Minibinder swaps against an ABC transporter related protein

Target, an ABC transporter related protein: MAEPLIRAEGAAHSWDGTRWQFRDLDFAVAAGQVTAVLGANGCGKSTLLRVATGLRAPTRGRITVAGTAALVPQDFARAFPYRVIDMVLMGRARHIGLLRMPGRRDREAAMEALAVIGLAGKAAERFDALSGGQRQMVLIARAIAAEPAALFLDEPASALDLGNQDRVLRLVRVLADRGLAVVMTTHQPNHALAVADTALLMLPEGAVFGPCHEALTETRIEMLYGLPVRILDVKAADRGFRSVVPLYRG

Starting binder: SKEKDFAKELYLIILQYGLLFRLKIAEQIENPKDTPEQLKEKLEQIFRDFMQPVEDLVKDYQQ

Co-folded model of the target and the binder:
């Protein structure tokens, strides 16, 4: 029923025309859905998100977004010492333009975004004084402040402890449930199983896209990472969970 | 093209970090409690902070 907000049709990108970061990608994401993109490190996941958000042209095909797109990039190496509220206000930059200061609506949108992530009380604090998990949440708030229809997150839970990973994944689900179309890259299949409706697997021999439970098989996960795994059904607190257990050989 | 991609990223940096630059100016310069030399030093730091992402982007494209 719902028309896709994000559509990729034969999408491909190569830096030099001979080595392809990705090619022949077909996928679609509707409002309210989360798609997880899985692939080995260096397989072009970040490039895919930059193409999807218009920062890079695809070499072939197209990726289109119906409405405003926002990107949460993988952590930059350097963050300047700015107040939390000012970091979130950066998300309003396209609304404000080069010559104006933030207006009332921009400040309201930034504070609303901080409230969504539970950090409104830290608006006046310095961004660099926050924990890594809090910094990640603020970067997501920055994207929310843009009031997007589509949200693209580049490994948003990487390098976080388990509790903060859970906070980020829950936020992703909340944002999708509020009507956003969400694409999240990850190299952790358990993150996809936790929140994604569909998965795009960037396998060596070609991409696979479909419902998350159908796309993520033991065979395909082994193909992605070179490590055998088991997918187990786990019951806890009246709920069923599926979990990927890596079979490390040590 | 690489040049066109660079220009798009640079424009976004200018848009986003230009906003932070203007906010820092308003915070630190418009209501000074400092000597002229201290204000100059603050302005120099604000400019360096603004330029850092530009320098980082240039390095990325020199690879």

All structures and binding effects here are computational predictions, not experimental measurements.

1. The first mutant carried K8→R in binder helix 1, where the lysine lay against target L55. Predicted binding was essentially unchanged. The arginine only grazed target G54, L55, R56 and A57, apparently adding little. The starting binder remained the template, the best design so far and the basis for the next mutant.

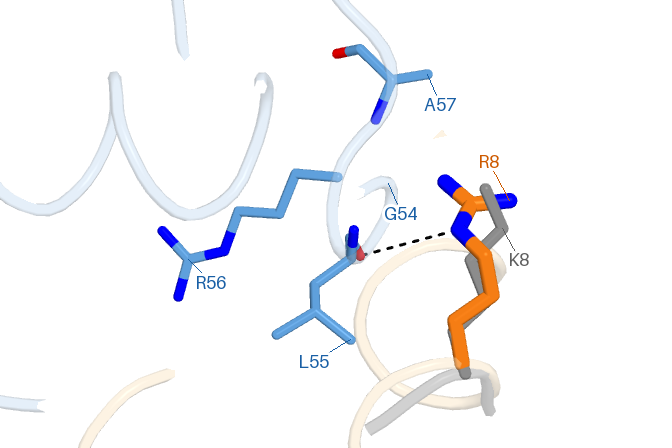
K8→R beside target G54, L55, R56 and A57, with the old side chain gray, the new one orange and target residues blue. Dashes in these pictures mark polar contacts in a single prediction; a bond that most other predictions lack is treated as absent in the text.

2. L15→I was paired with Y61→Q. The helix 1 leucine had rested on target A93, R94, G97 and L98, and the helix 2 tyrosine had hydrogen-bonded to target R56. Predicted binding was weaker. I15 reached only A93, and Q61 found no lasting partner. Either loss could be responsible.

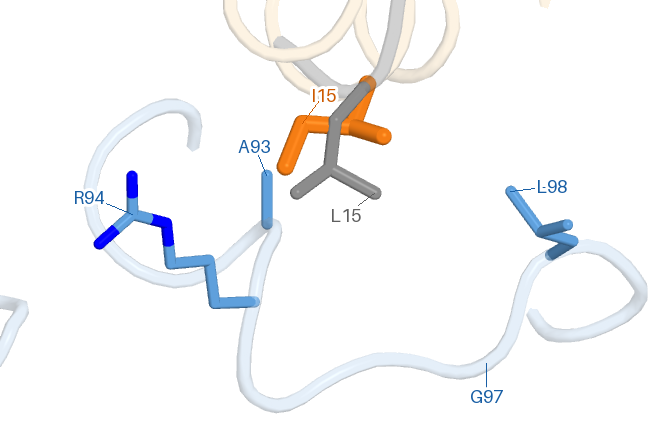
L15→I with target A93, R94, G97 and L98.

3. L19→R replaced a helix 1 leucine nestled against target I96 and P102. The predicted loss was large, and the binder could not be placed reliably. This nonpolar patch probably cannot accommodate a long, charged side chain.

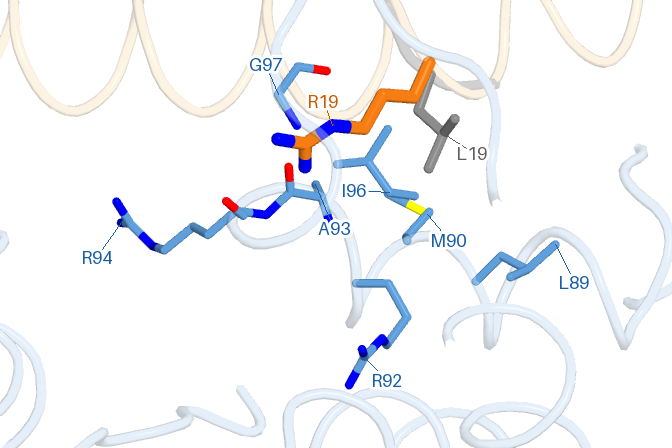
L19→R, laid onto the template's pose, near target M90, A93 and I96.

4. L15→G and Y61→F changed the leucine on target A93, R94, G97 and L98 and the tyrosine bonded to target R56. Predicted binding was reduced. Glycine merely brushed A93, while F61 lay against target W15 and R56 without the hydrogen bond. Lost packing and the missing hydroxyl are both plausible causes.

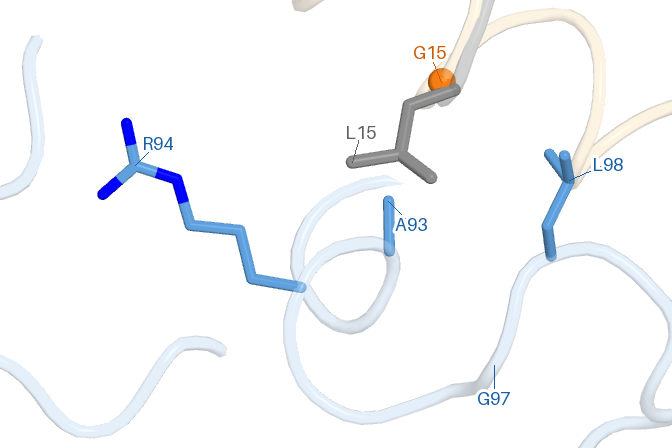
L15→G with target A93, R94, G97 and L98.

5. Q52→T shortened a helix 2 residue that touched target F80. There was no appreciable change in predicted binding. Threonine met both F80 and R78 on the target, and binder D56 gained a salt bridge to R78, but these additions brought no evident benefit. The template was kept.

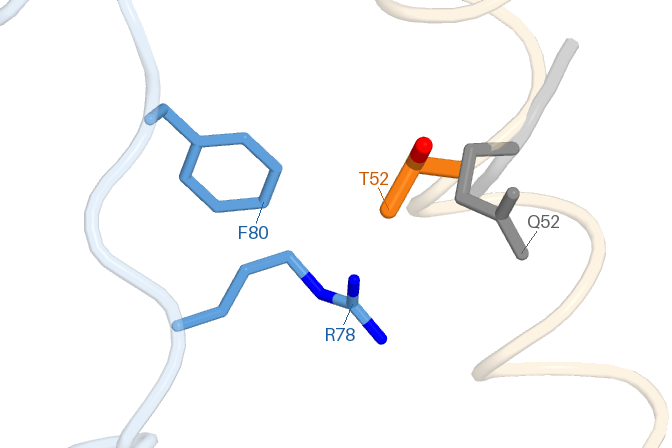
Q52→T with target R78 and F80.

6. E9→Q and E27→M removed two acids from helix 1. E9 had formed salt bridges with target R50 and R56, while E27 had sat near the similarly charged target D86. Predicted binding was much weaker, with no dependable pose. Losing the salt bridges may have outweighed any relief of repulsion, though neither swap was tried alone.

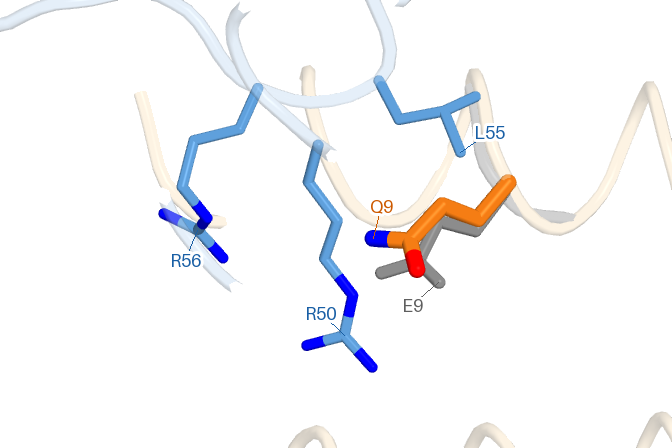
E9→Q with target R50, L55 and R56.

7. This mutant combined R22→A and L23→E in helix 1. The arginine had hydrogen-bonded to the target backbone at G97, L98 and R100, and the leucine had leaned on target D86 and P102. A large predicted loss followed, and the binder's position became uncertain. Alanine cannot make those bonds, and glutamate would bring negative charge near D86, so both may have contributed.

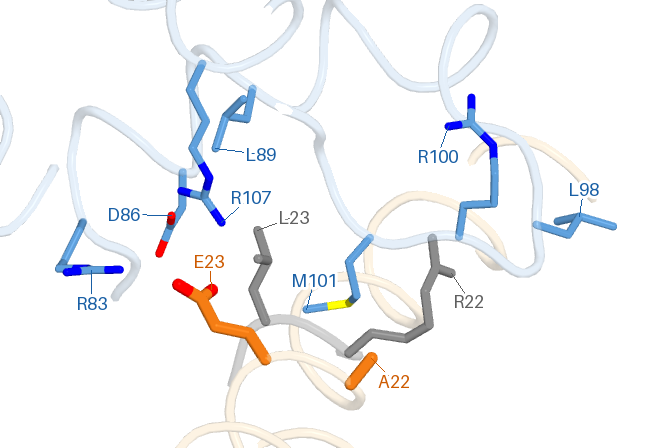
R22→A and L23→E, laid onto the template's pose, near target D86, L98 and R100.

8. L23→F changed only the leucine against target D86 and P102. Predicted binding was sharply reduced. The ring contacted target D86 and L89 but not P102, and binder Y17 and K24 lost their hold on the target's F80–Y82 stretch. Being nonpolar was evidently not enough, and the bulkier ring probably shifted the helix.

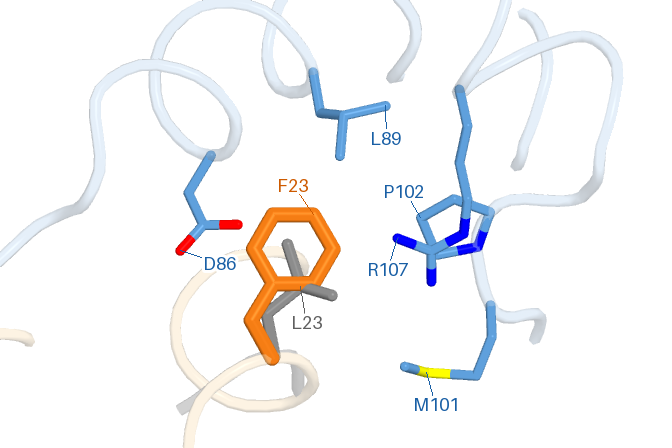
L23→F with target D86, L89 and P102.

9. L15→W and L20→Y enlarged two helix 1 leucines, the first on target A93, R94, G97 and L98, the second on target Y82, D86 and M90. Predicted binding was far weaker, and no trustworthy arrangement emerged. Crowding by one or both rings is a likely explanation.

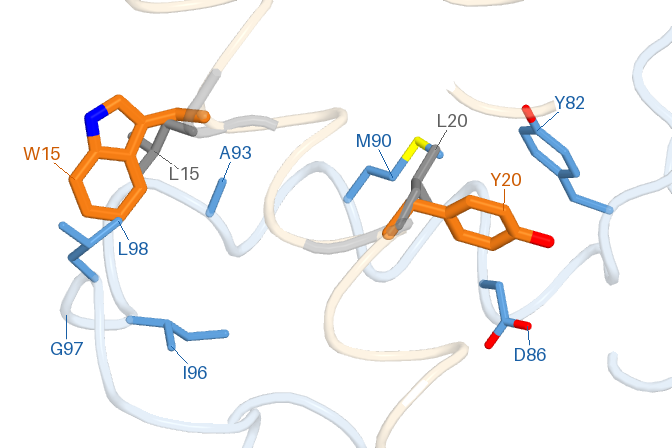
L15→W and L20→Y near target Y82, D86, M90, A93 and L98.

10. D5→H replaced an aspartate near the start of helix 1 that lay against target R56. The result was a predicted loss. Histidine still touched R56 and added a hydrogen bond to the backbone of target L55. Negative charge beside the arginine may have been worth more than that bond.

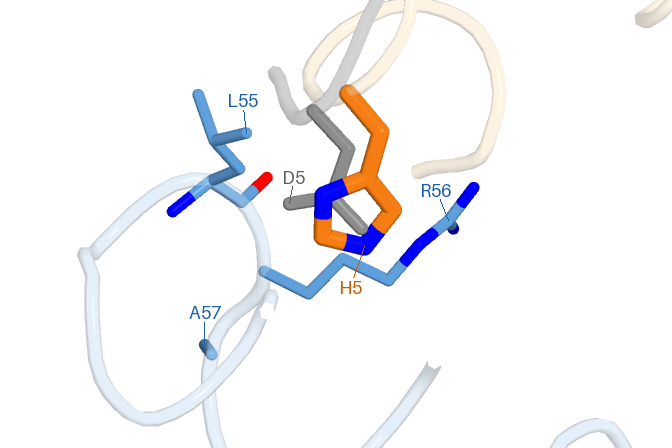
D5→H with target L55, R56 and A57.

11. L15→G was combined with K24→M. The leucine had covered target A93, R94, G97 and L98, while the helix 1 lysine had touched target Y82 and hydrogen-bonded to the backbone of P81. Predicted binding was weaker. G15 skimmed A93 and L98, M24 made no persistent contact, and binder E9 lost its salt bridges. Glycine offers little packing and destabilizes helices, making it a suspect, though its effect was not isolated.

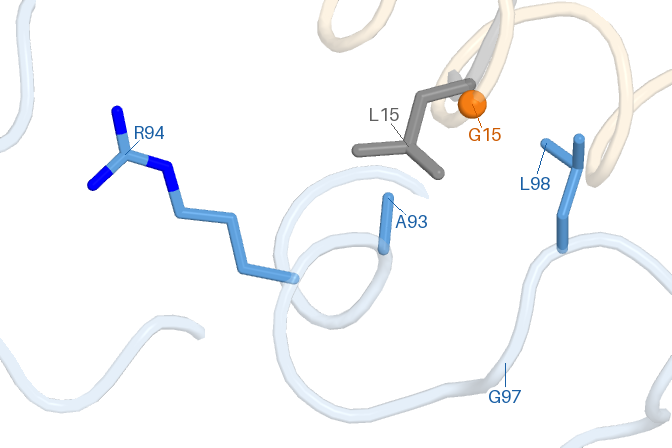
L15→G with target A93, R94, G97 and L98.

12. Q16→V and R22→Q altered the helix 1 glutamine on target M90 and the arginine bonded to the target backbone at G97, L98 and R100. Predicted binding was reduced. V16 kept the M90 contact. Q22 bonded to the backbone of L99 and R100, giving up G97 and L98. Glutamine may grip this loop less well, although valine's poor helix propensity could also matter.

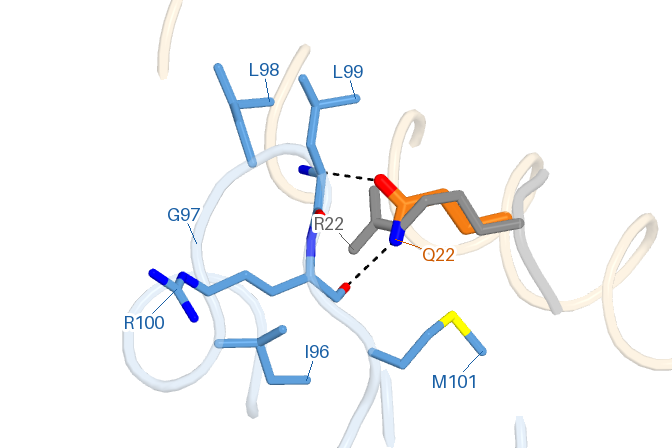
R22→Q with the target loop from G97 to M101.

13. K24→T shortened the lysine that reached target P81 and Y82. Predicted binding was improved, and this mutant became the template. Threonine itself had no regular contact with the target. Elsewhere, binder E9 settled against target L55 and R56 and binder L12 against R94, while binder L15 lost A93 and binder Y17 and Q52 lost F80. The helix may have seated better, but the contacts do not clearly explain the gain.

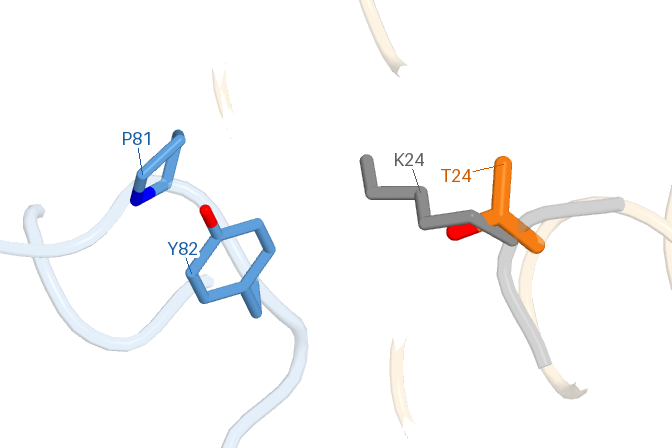
K24→T with target P81 and Y82.

14. Y17→W and P53→E were made on the template carrying T24. There the helix 1 tyrosine touched target M90, and the helix 2 proline grazed target R78. Predicted binding was stronger, and both swaps were carried forward. W17 spanned target F80, Y82 and M90, and the backbone of binder Q45 gained a hydrogen bond to Y82, although binder L20 lost D86 and M90. E53 still only brushed R78. The larger ring may cover the nonpolar patch better, and removing proline may steady helix 2, but their shares cannot be separated.

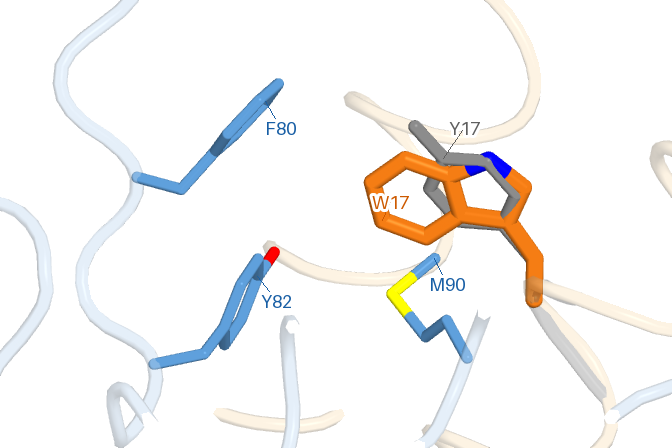
Y17→W with target F80, Y82 and M90.

15. L12→V and D56→E changed a helix 1 leucine against target R94 and a helix 2 aspartate salt-bridged to target R78. Predicted binding stayed about level, so the template was retained. V12 touched target L55 and R94, and E56 kept the bridge. Both swaps preserved the original chemistry, which probably accounts for the tolerance.

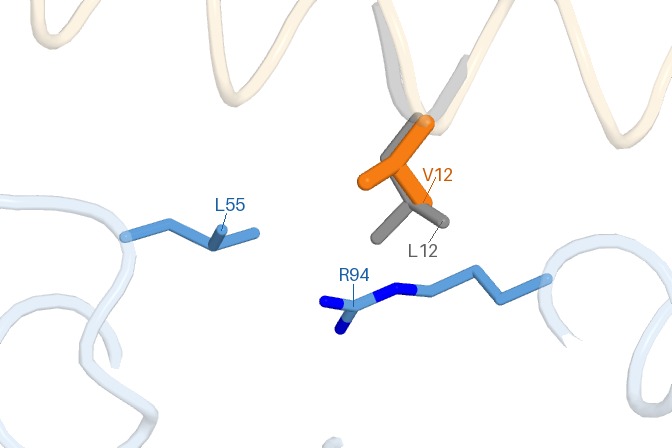
L12→V with target L55 and R94.

16. R22→Y was paired with Q45→M. The arginine had bonded to the target backbone at G97, L98 and R100 and touched M101. The helix 2 glutamine had rested on target P81, with a backbone hydrogen bond to Y82. This mutant showed a predicted loss. M45 preserved those interactions, whereas Y22 lay against L99 and M101 without the loop hydrogen bonds. Their absence is the likelier cause, though this pairing cannot prove it.

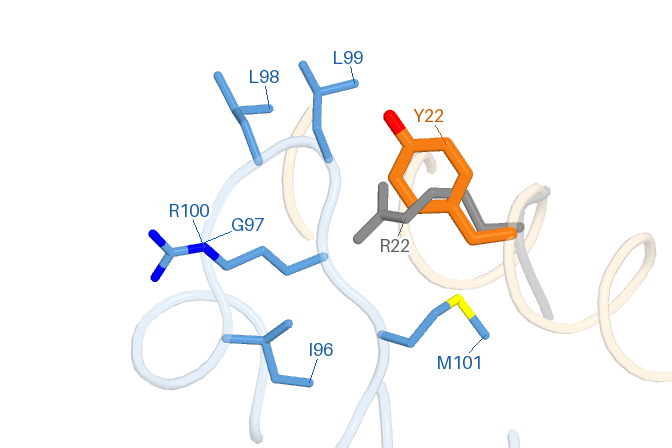
R22→Y with the target loop from G97 to M101.

The best design overall was mutant 14, which carried Y17→W, K24→T and P53→E. Its predicted binding was much stronger than the starting binder's, and its interface was modelled with confidence.

Final binder: SKEKDFAKELYLIILQWGLLFRLTIAEQIENPKDTPEQLKEKLEQIFRDFMQEVEDLVKDYQQ

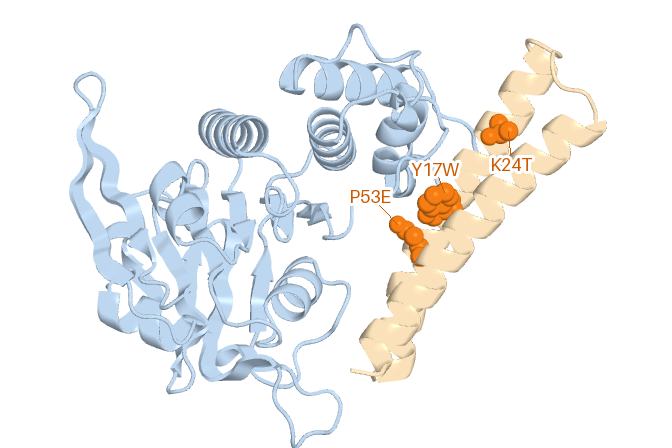
The final complex, with the target pale blue, the binder pale orange and the side chains that differ from the start as orange spheres.

Against this target, the predictions favored a helix 1 with leucines at binder positions 15, 19 and 23, facing the target surface from D86 to P102. Arginine at 19 and phenylalanine at 23 each caused a large predicted loss alone. Every mutant that changed L15 or R22 also had weaker predicted binding, always alongside a second swap. That argues more tentatively for keeping L15, and for keeping R22 to hydrogen-bond with the target's G97–R100 loop.

The predictions also favored acids facing target arginines: binder D5 and E9 near R56, with E9 also reaching R50, and aspartate or glutamate at binder position 56 for R78. Binder Y61 added a hydrogen bond to target R56. Tryptophan at binder position 17, introduced together with E53, suited the target's F80, Y82 and M90 patch, and threonine was preferred to lysine at 24. Binder positions 8, 12 and 52 tolerated the modest changes tried. The changes to avoid, by these predictions, were added charge or bulk among the central leucines, glycine at 15, and removal of the acids at 5 and 9.